Editing a minibinder against the CHD1 chromodomain

The target is the chromodomain of human chromodomain-helicase-DNA-binding protein 1 (CHD1).

Target sequence: ETIERFMDCRIGRKGATGATTTIYAVEADGDPNAGFEKNKEPGEIQYLIKWKGWSHIHNTWETEETLKQQNVRGMKKLDNYKKKDQETKRWLK

Starting binder sequence: SEERRRRERVRAQLREIFRILRGLVLSEDFDVEEVLRFLRDAYEKLKNPKVRKTIKILIKIFEMLQ

In silico complex, binder last:
């Protein structure tokens, strides 16, 4: 799989990532991030990914660790995204 | 309740749709055809009437920009 674009980032519920997070999957099975509050449980940094060759209805939330483990192409775009997004630094601290 | 869960799903889907739209519109290479392709794909695949109604309105708005 190849990353086309990083659309956004969030602090989300641990494990609320992957195929269950698409708009399409949420309609059928609910949002795995529903009710998450970062001040009530630990979270993790997640990125909304637009995948090359797949329409936006298939965008998924993913962690950097998962992207590295799966050897996805386009990881250079993450470094550029992090530099432009100062909000990400706030969430890490 | 089941109605609460349904409202939560609608809210989540709409939030994500608007998040995607914001990214596309603010893009340096903003392309109305890309937005319409996304919205029409979503309209075809999503079933909830409230979500579909919102998407239909958005399609009409962006068609006016062509």
């Amino acid at each position: 799989e190849t990353i086309e674009r990083f659309m956004d980032c969030r602090i989300g519920r641990k494990g609320a990532t992957g195929a269950t997070t698409t708009i399409y999957a949420v309609e059928a099975d609910g949002d795995p991030n529903a009710g998450f509050e970062k001040n009530k449980e630990p979270g993790e940094i997640q990125y909304l990914i637009k995948w090359k060759g797949w329409s936006h209805i298939h965008n998924t939330w993913e962690t950097e660790e998962t992207l590295k483990q799966q050897n996805v192409r386009g990881m250079k775009k993450l470094d550029n995204y992090k530099k432009k997004d100062q909000e990400t630094k706030r969430w890490l601290k | 309740s089941e109605e609460r869960r349904r409202r939560e799903r609608v809210r989540a889907q709409l939030r994500e749709i608007f998040r995607i739209l914001r990214g596309l519109v603010l893009s340096e290479d903003f392309d109305v055809e890309e937005v319409l392709r996304f919205l029409r794909d979503a309209y075809e695949k999503l079933k909830n009437p409230k979500v579909r109604k919102t998407i239909k309105i958005l399609i009409k708005i962006f068609e006016m920009l062509q």

All structures and outcomes described here are computational predictions, untested by experiment.

What happens when the first step makes Q13W and L46G in the starting binder? Q13, in helix 1, touches target I23 and E27 and hydrogen bonds to the I23 backbone. Binder loop residue L46 rests against target I23, Y24, E27 and I57.

Result: Predicted binding is greatly reduced, so the starting sequence remains the working design. W13 keeps the old contacts and adds target V26, while G46 only grazes target E27. Losing the leucine's hydrophobic packing is the likely cause, though neither edit is tried alone.

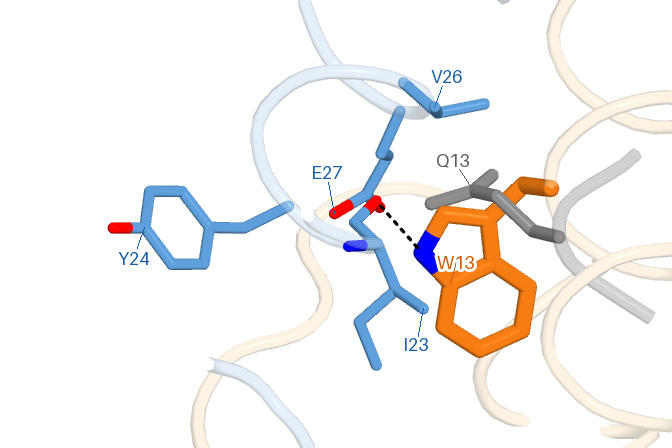
Q13W with target I23, Y24, V26 and E27; close-ups show the old side chain in gray, the new in orange and target residues in blue. In every panel, a dashed line is a polar contact in that particular model; some don't hold up in repeat predictions, and the text doesn't count them.

How does K45T fare in helix 2, where the lysine lies against target Y24 and I57?

Result: A slight predicted gain, and K45T joins the working design. T45 still touches target Y24, and binder F38 now meets target I57. A compact side chain may fit this hydrophobic patch better than a long, charged one.

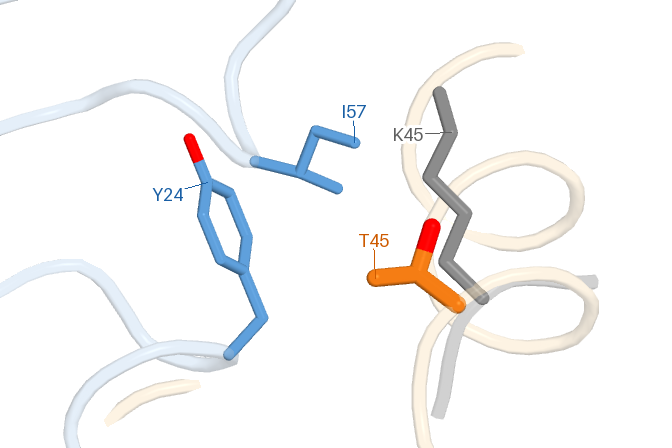
K45T beside target Y24 and I57.

Binder D41, in helix 2, hydrogen bonds to target S55 and touches I57. What does D41T do?

Result: The edit is predicted to be neutral and is not kept. Threonine retains the contact with target I57 but loses the hydrogen bond, suggesting that this bond contributes little.

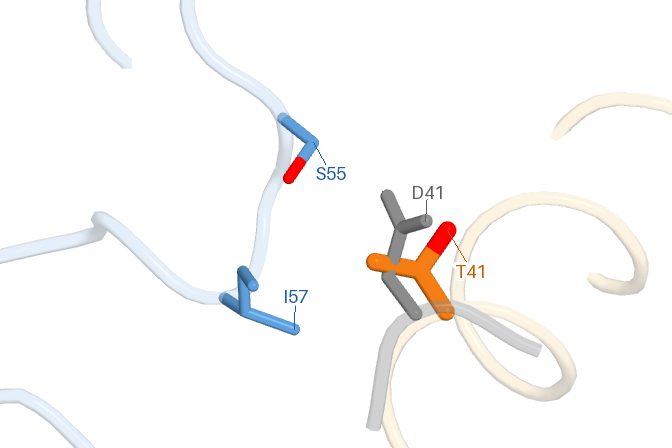
D41T beside target S55 and I57.

What if helix 1 takes E16D and I20T together? In the working design, E16 only brushes target I23 and W61, while I20 leans on target H56.

Result: The pair is predicted to be deleterious and is dropped. D16 touches target I23 and T20 still meets H56, but binder R19, D41 and T45 lose contacts. The shorter side chains may cover this largely nonpolar surface less well, though their effects cannot be separated.

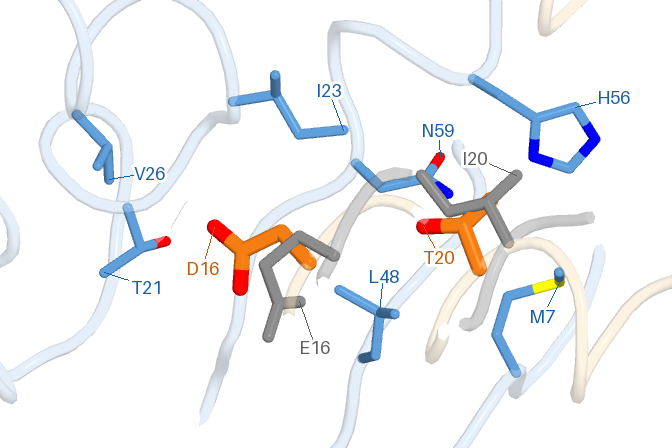
E16D and I20T, with target residues including M7, I23, L48 and H56.

What comes of combining R19L with D41N? Binder R19, in helix 1, forms a salt bridge with target D8 and lies against L48 and W61, while binder D41 contacts target S55 and I57.

Result: Predicted binding is essentially unchanged, and the working design stays as it is. L19 touches only target W61, while N41 preserves the aspartate's contacts. The salt bridge appears dispensable, at least in this combination.

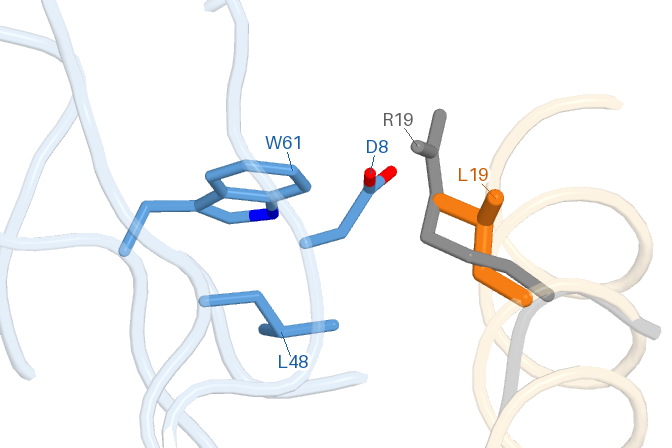
R19L with target D8, L48 and W61.

Does M64G matter, at a helix 3 position with no stable contact to the target?

Result: It is predicted to be tolerated, but is not adopted. Glycine makes no lasting contact either, which probably explains the indifference, and a few new polar contacts elsewhere bring no evident advantage.

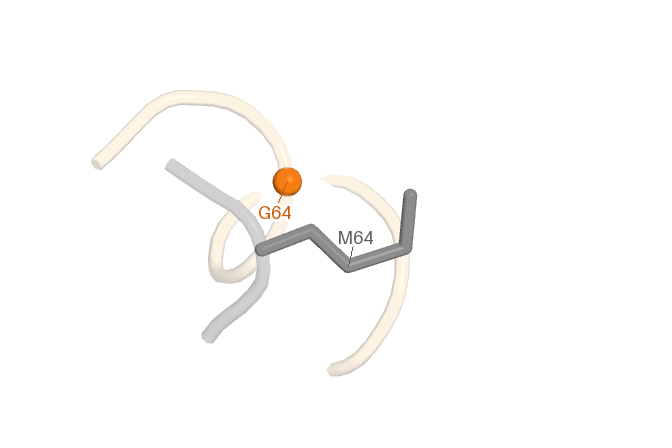
M64G, with no target residue near enough to show.

What about D41Y, which puts an aromatic ring where the aspartate meets target S55 and I57?

Result: There is neither a predicted gain nor a loss, so D41 stays. Tyrosine lies against both target residues without the hydrogen bond to S55. The position seems to have room for bulk without rewarding it.

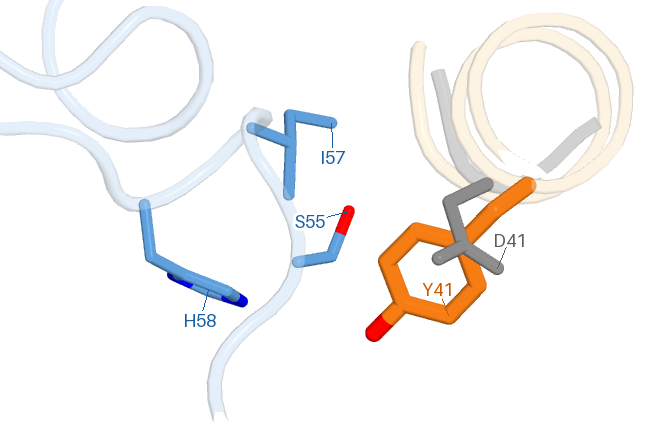
D41Y near target S55, I57 and H58.

In the working design, binder Q13 touches target E27. What follows from Q13H?

Result: This step is predicted to be neutral and is not carried forward. Histidine keeps that contact and hydrogen bonds to the backbone of target I23. One polar side chain apparently serves about as well as the other.

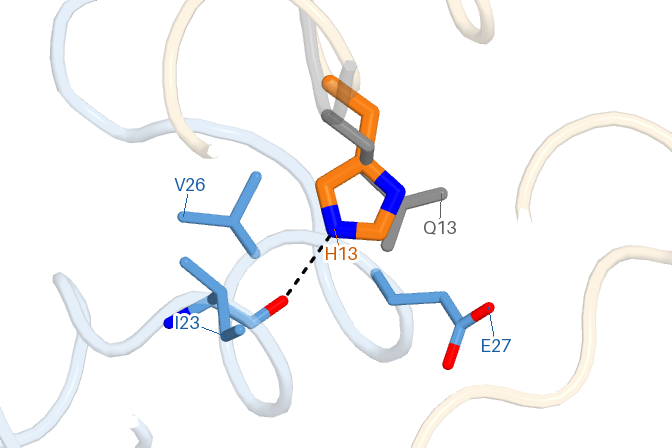
Q13H with target I23, V26 and E27.

How does M64A fare, replacing the same noncontacting methionine with a small, helix-favoring residue?

Result: Predicted binding is about the same, and M64 remains. Alanine also has no stable target contact. Taken with the glycine edit, this suggests that the side chain here matters little to the interface.

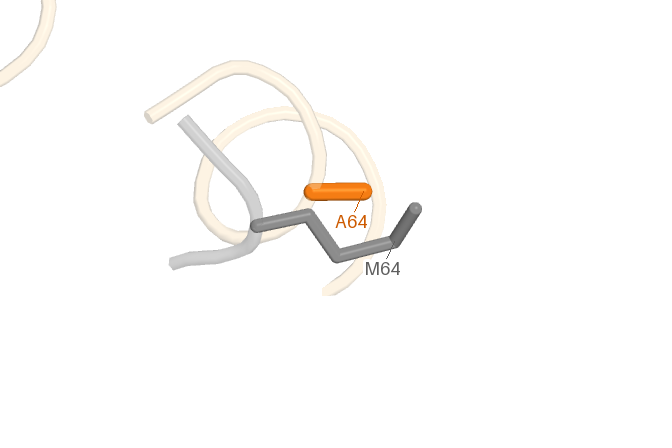
M64A, with no target residue within drawing range.

What is the effect of I20L with D41G? Binder I20 rests on target H56, and binder D41 meets target S55 and I57.

Result: A predicted loss, and both edits are discarded. L20 makes only glancing contact with target M7, L48, H56 and N59, as G41 does with target I57. Leucine's different branching may fit poorly, or glycine may loosen helix 2; this step cannot distinguish the two.

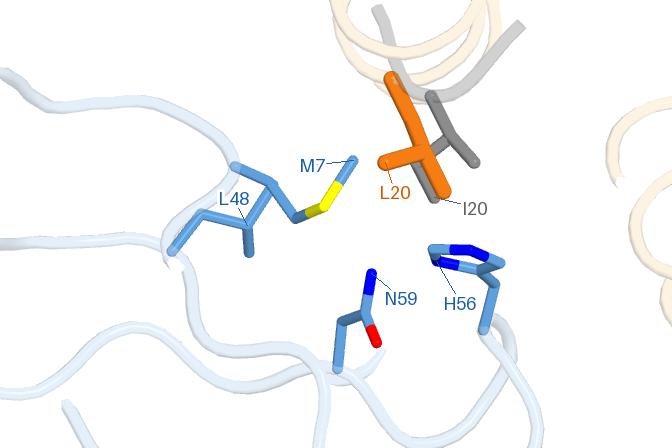
I20L among target M7, L48, H56 and N59.

Binder loop residue K47 hydrogen bonds through its backbone to target E27. What happens with K47Y?

Result: The edit is predicted to be severely damaging and is rejected. The binder can no longer be placed reliably on the target, so its new contacts are uncertain and cannot explain the loss. Possibly the lysine's positive charge suits the acidic surface around target E27.

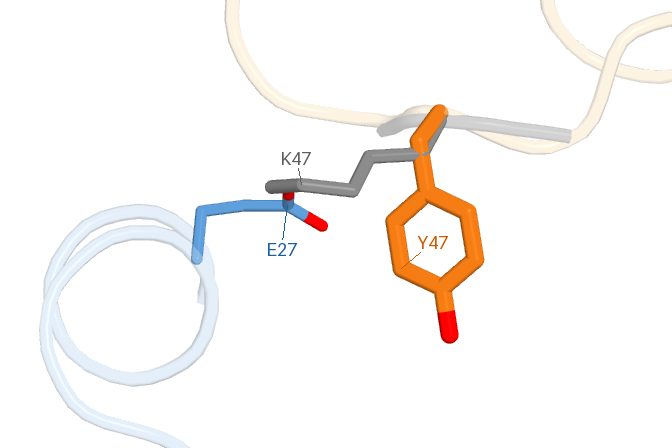
K47Y near target E27, with the old binder overlaid on the new pose.

What does I20Q do, setting a polar amide where isoleucine touches target H56?

Result: Predicted binding is reduced, so I20 is retained. Glutamine reaches target L48 and hydrogen bonds to N59, but leaves H56. Every step that replaces I20 has fared worse, suggesting a preference for isoleucine's shape and hydrophobicity, although only this one isolates the position.

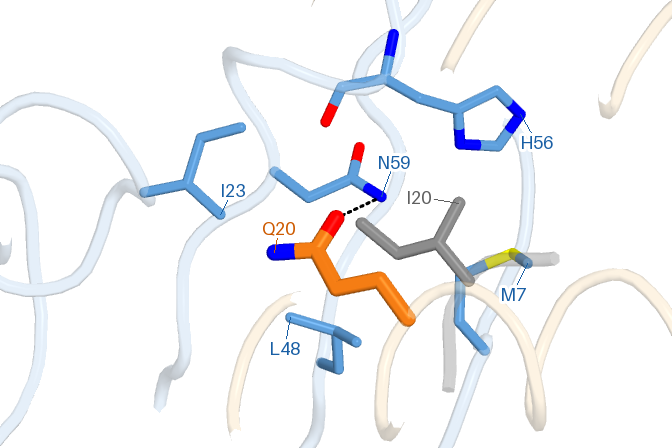
I20Q with target M7, I23, L48, H56 and N59.

How do Q13M and N48D work together? Binder Q13 touches target E27, and loop residue N48 hydrogen bonds to the same glutamate through the binder's backbone.

Result: The pair is predicted to be strongly beneficial, and both edits enter the working design. M13 lies against target I23 as well as E27, D48 keeps the backbone bond, and binder R9 and E16 gain contacts. Flexible, nonpolar methionine plausibly suits target I23, but aspartate could also affect the loop, so neither edit can take sole credit.

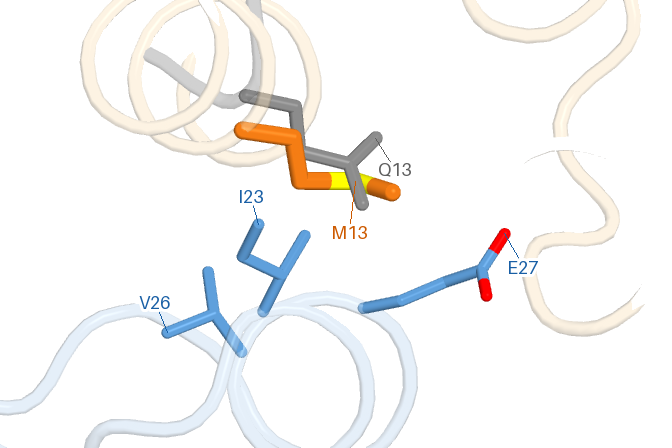
Q13M beside target I23, V26 and E27.

With binder M13 now against target I23 and E27, what does M13E change?

Result: It is predicted to be deleterious, and methionine stays. Glutamate gives up target I23 and brings its negative charge close to E27. Repulsion and lost hydrophobic contact probably both contribute.

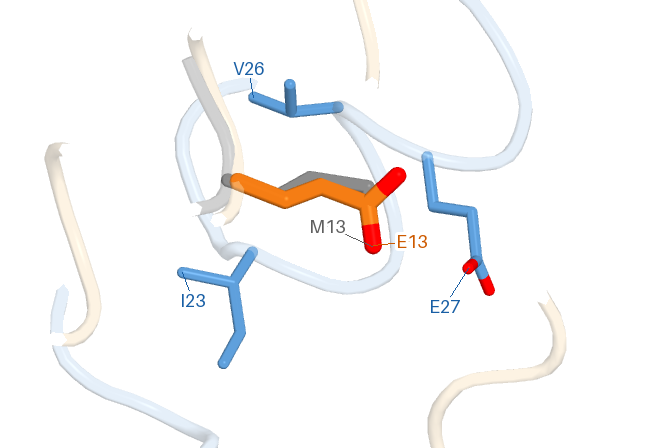
M13E beside target I23, V26 and E27.

Binder E16 now touches target I23, L48 and W61 and hydrogen bonds to W61. How does E16V fare?

Result: The step brings a predicted loss and is not kept. Valine reaches only target I23, as aspartate does in the earlier paired edit. Glutamate's length probably lets it lie along the nonpolar surface while its tip accepts a hydrogen bond from the tryptophan.

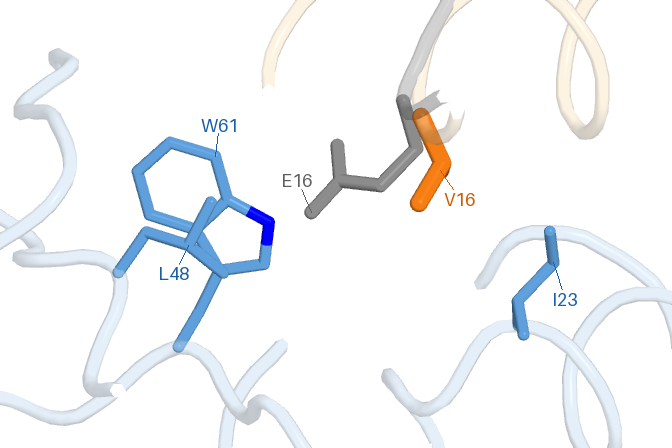
E16V with target I23, L48 and W61.

What about E44N, in helix 2, where the glutamate has no persistent target contact?

Result: The edit is predicted to be tolerated, without earning a place in the working design. Asparagine does not engage the target either, so the charge here seems unimportant.

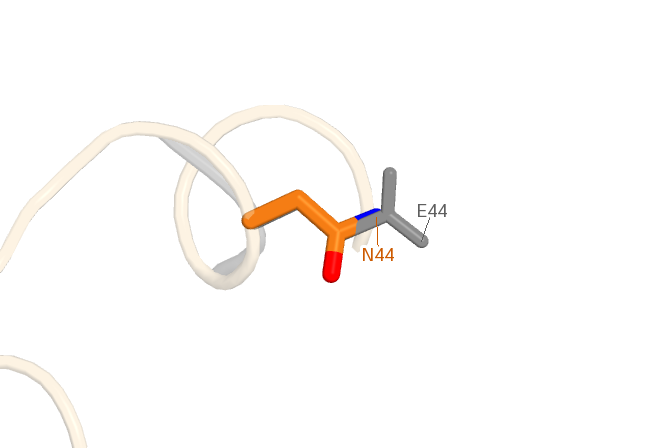
E44N, with no target residue close enough to appear.

Binder G23, in helix 1, makes no stable contact with the target. What does G23A do?

Result: Predicted binding is slightly improved, and G23A is carried forward. The new methyl group meets target M7. This small hydrophobic contact may account for the gain, perhaps helped by alanine's greater tendency to form a helix.

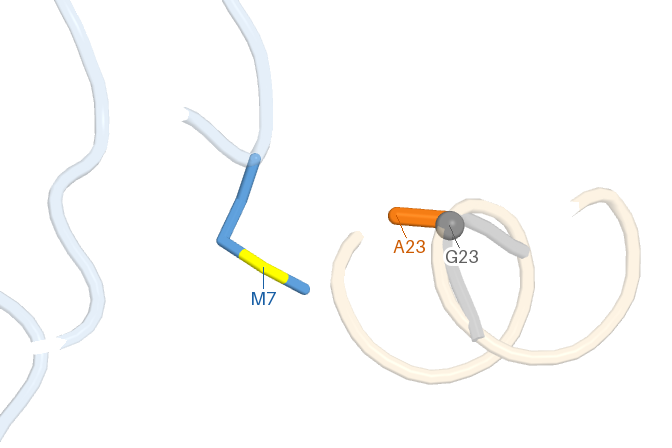
G23A next to target M7.

What follows from E28D, which shortens a binder loop residue that has no lasting target contact?

Result: It is predicted to be neutral, and E28 remains. Aspartate forms a salt bridge with target K84, but such pairs often add little when water competes for the charges, as may be the case here.

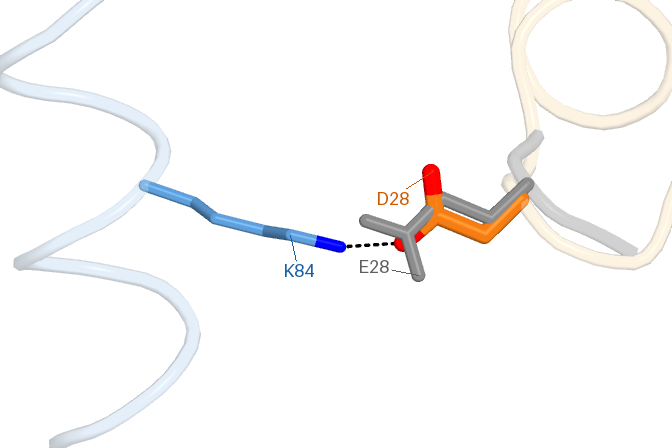
E28D next to target K84.

What happens with R9S and A12P in helix 1, where R9 touches target G30 and A12 touches target D31?

Result: Together they are predicted to be damaging, and neither is kept. S9 hydrogen bonds to the backbone of target V26 and P12 still meets target D31, while binder E16, R19 and E34 each lose a contact. Proline may distort the helix, though removing the arginine could also matter.

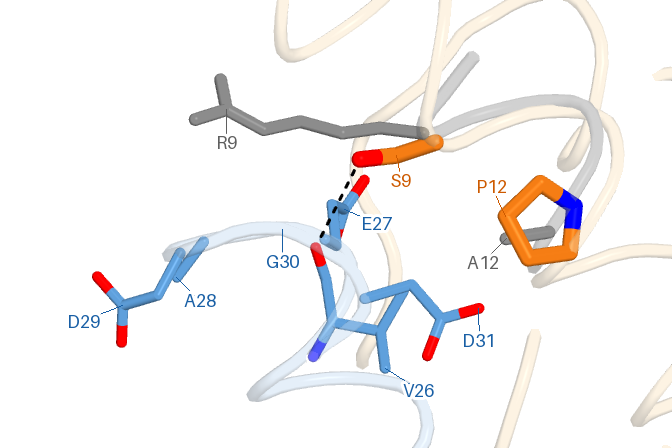
R9S and A12P along the target stretch from V26 to D31.

The best design overall carries Q13M, G23A, K45T and N48D. Its predicted binding is greatly improved over the start, and its interface is modelled with confidence.

Final binder sequence: SEERRRRERVRAMLREIFRILRALVLSEDFDVEEVLRFLRDAYETLKDPKVRKTIKILIKIFEMLQ

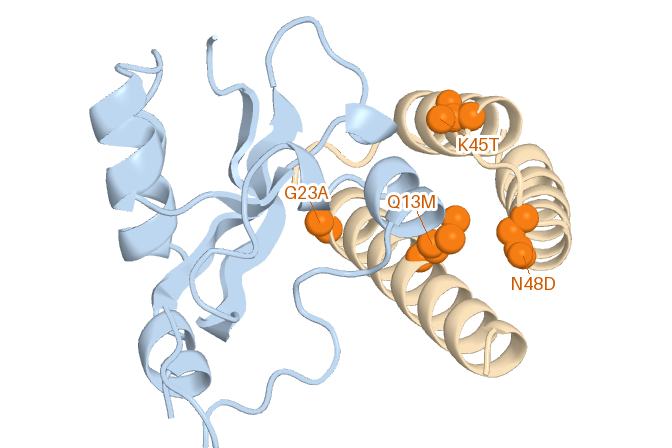
The final complex, with the target in pale blue, the binder in pale orange and side chains that differ from the start as orange spheres.

What does this target want from a binder? The predictions favor well-fitted nonpolar contacts from two helices and the loop that follows them. On helix 1, that means binder M13 against target I23, binder I20 on target H56, and binder A23 and L24 against target M7, with a glutamate at binder position 16 long enough to hydrogen bond to target W61. Binder F38, a compact T45 and L46 together cover target I23, Y24 and I57, while the backbone of binder K47 and D48 holds target E27. The largest predicted gain belongs to M13 and D48 as a pair.

Binder positions 41, 44 and 64 tolerate the single edits tried, and salt bridges to target D8 or K84 seem to make little difference. The predictions argue against a negative charge at binder position 13, a shorter side chain at 16, a polar one at 20 and tyrosine at 47. On the less certain evidence of paired edits, they also disfavor stripping binder L46 down to glycine or placing proline within helix 1.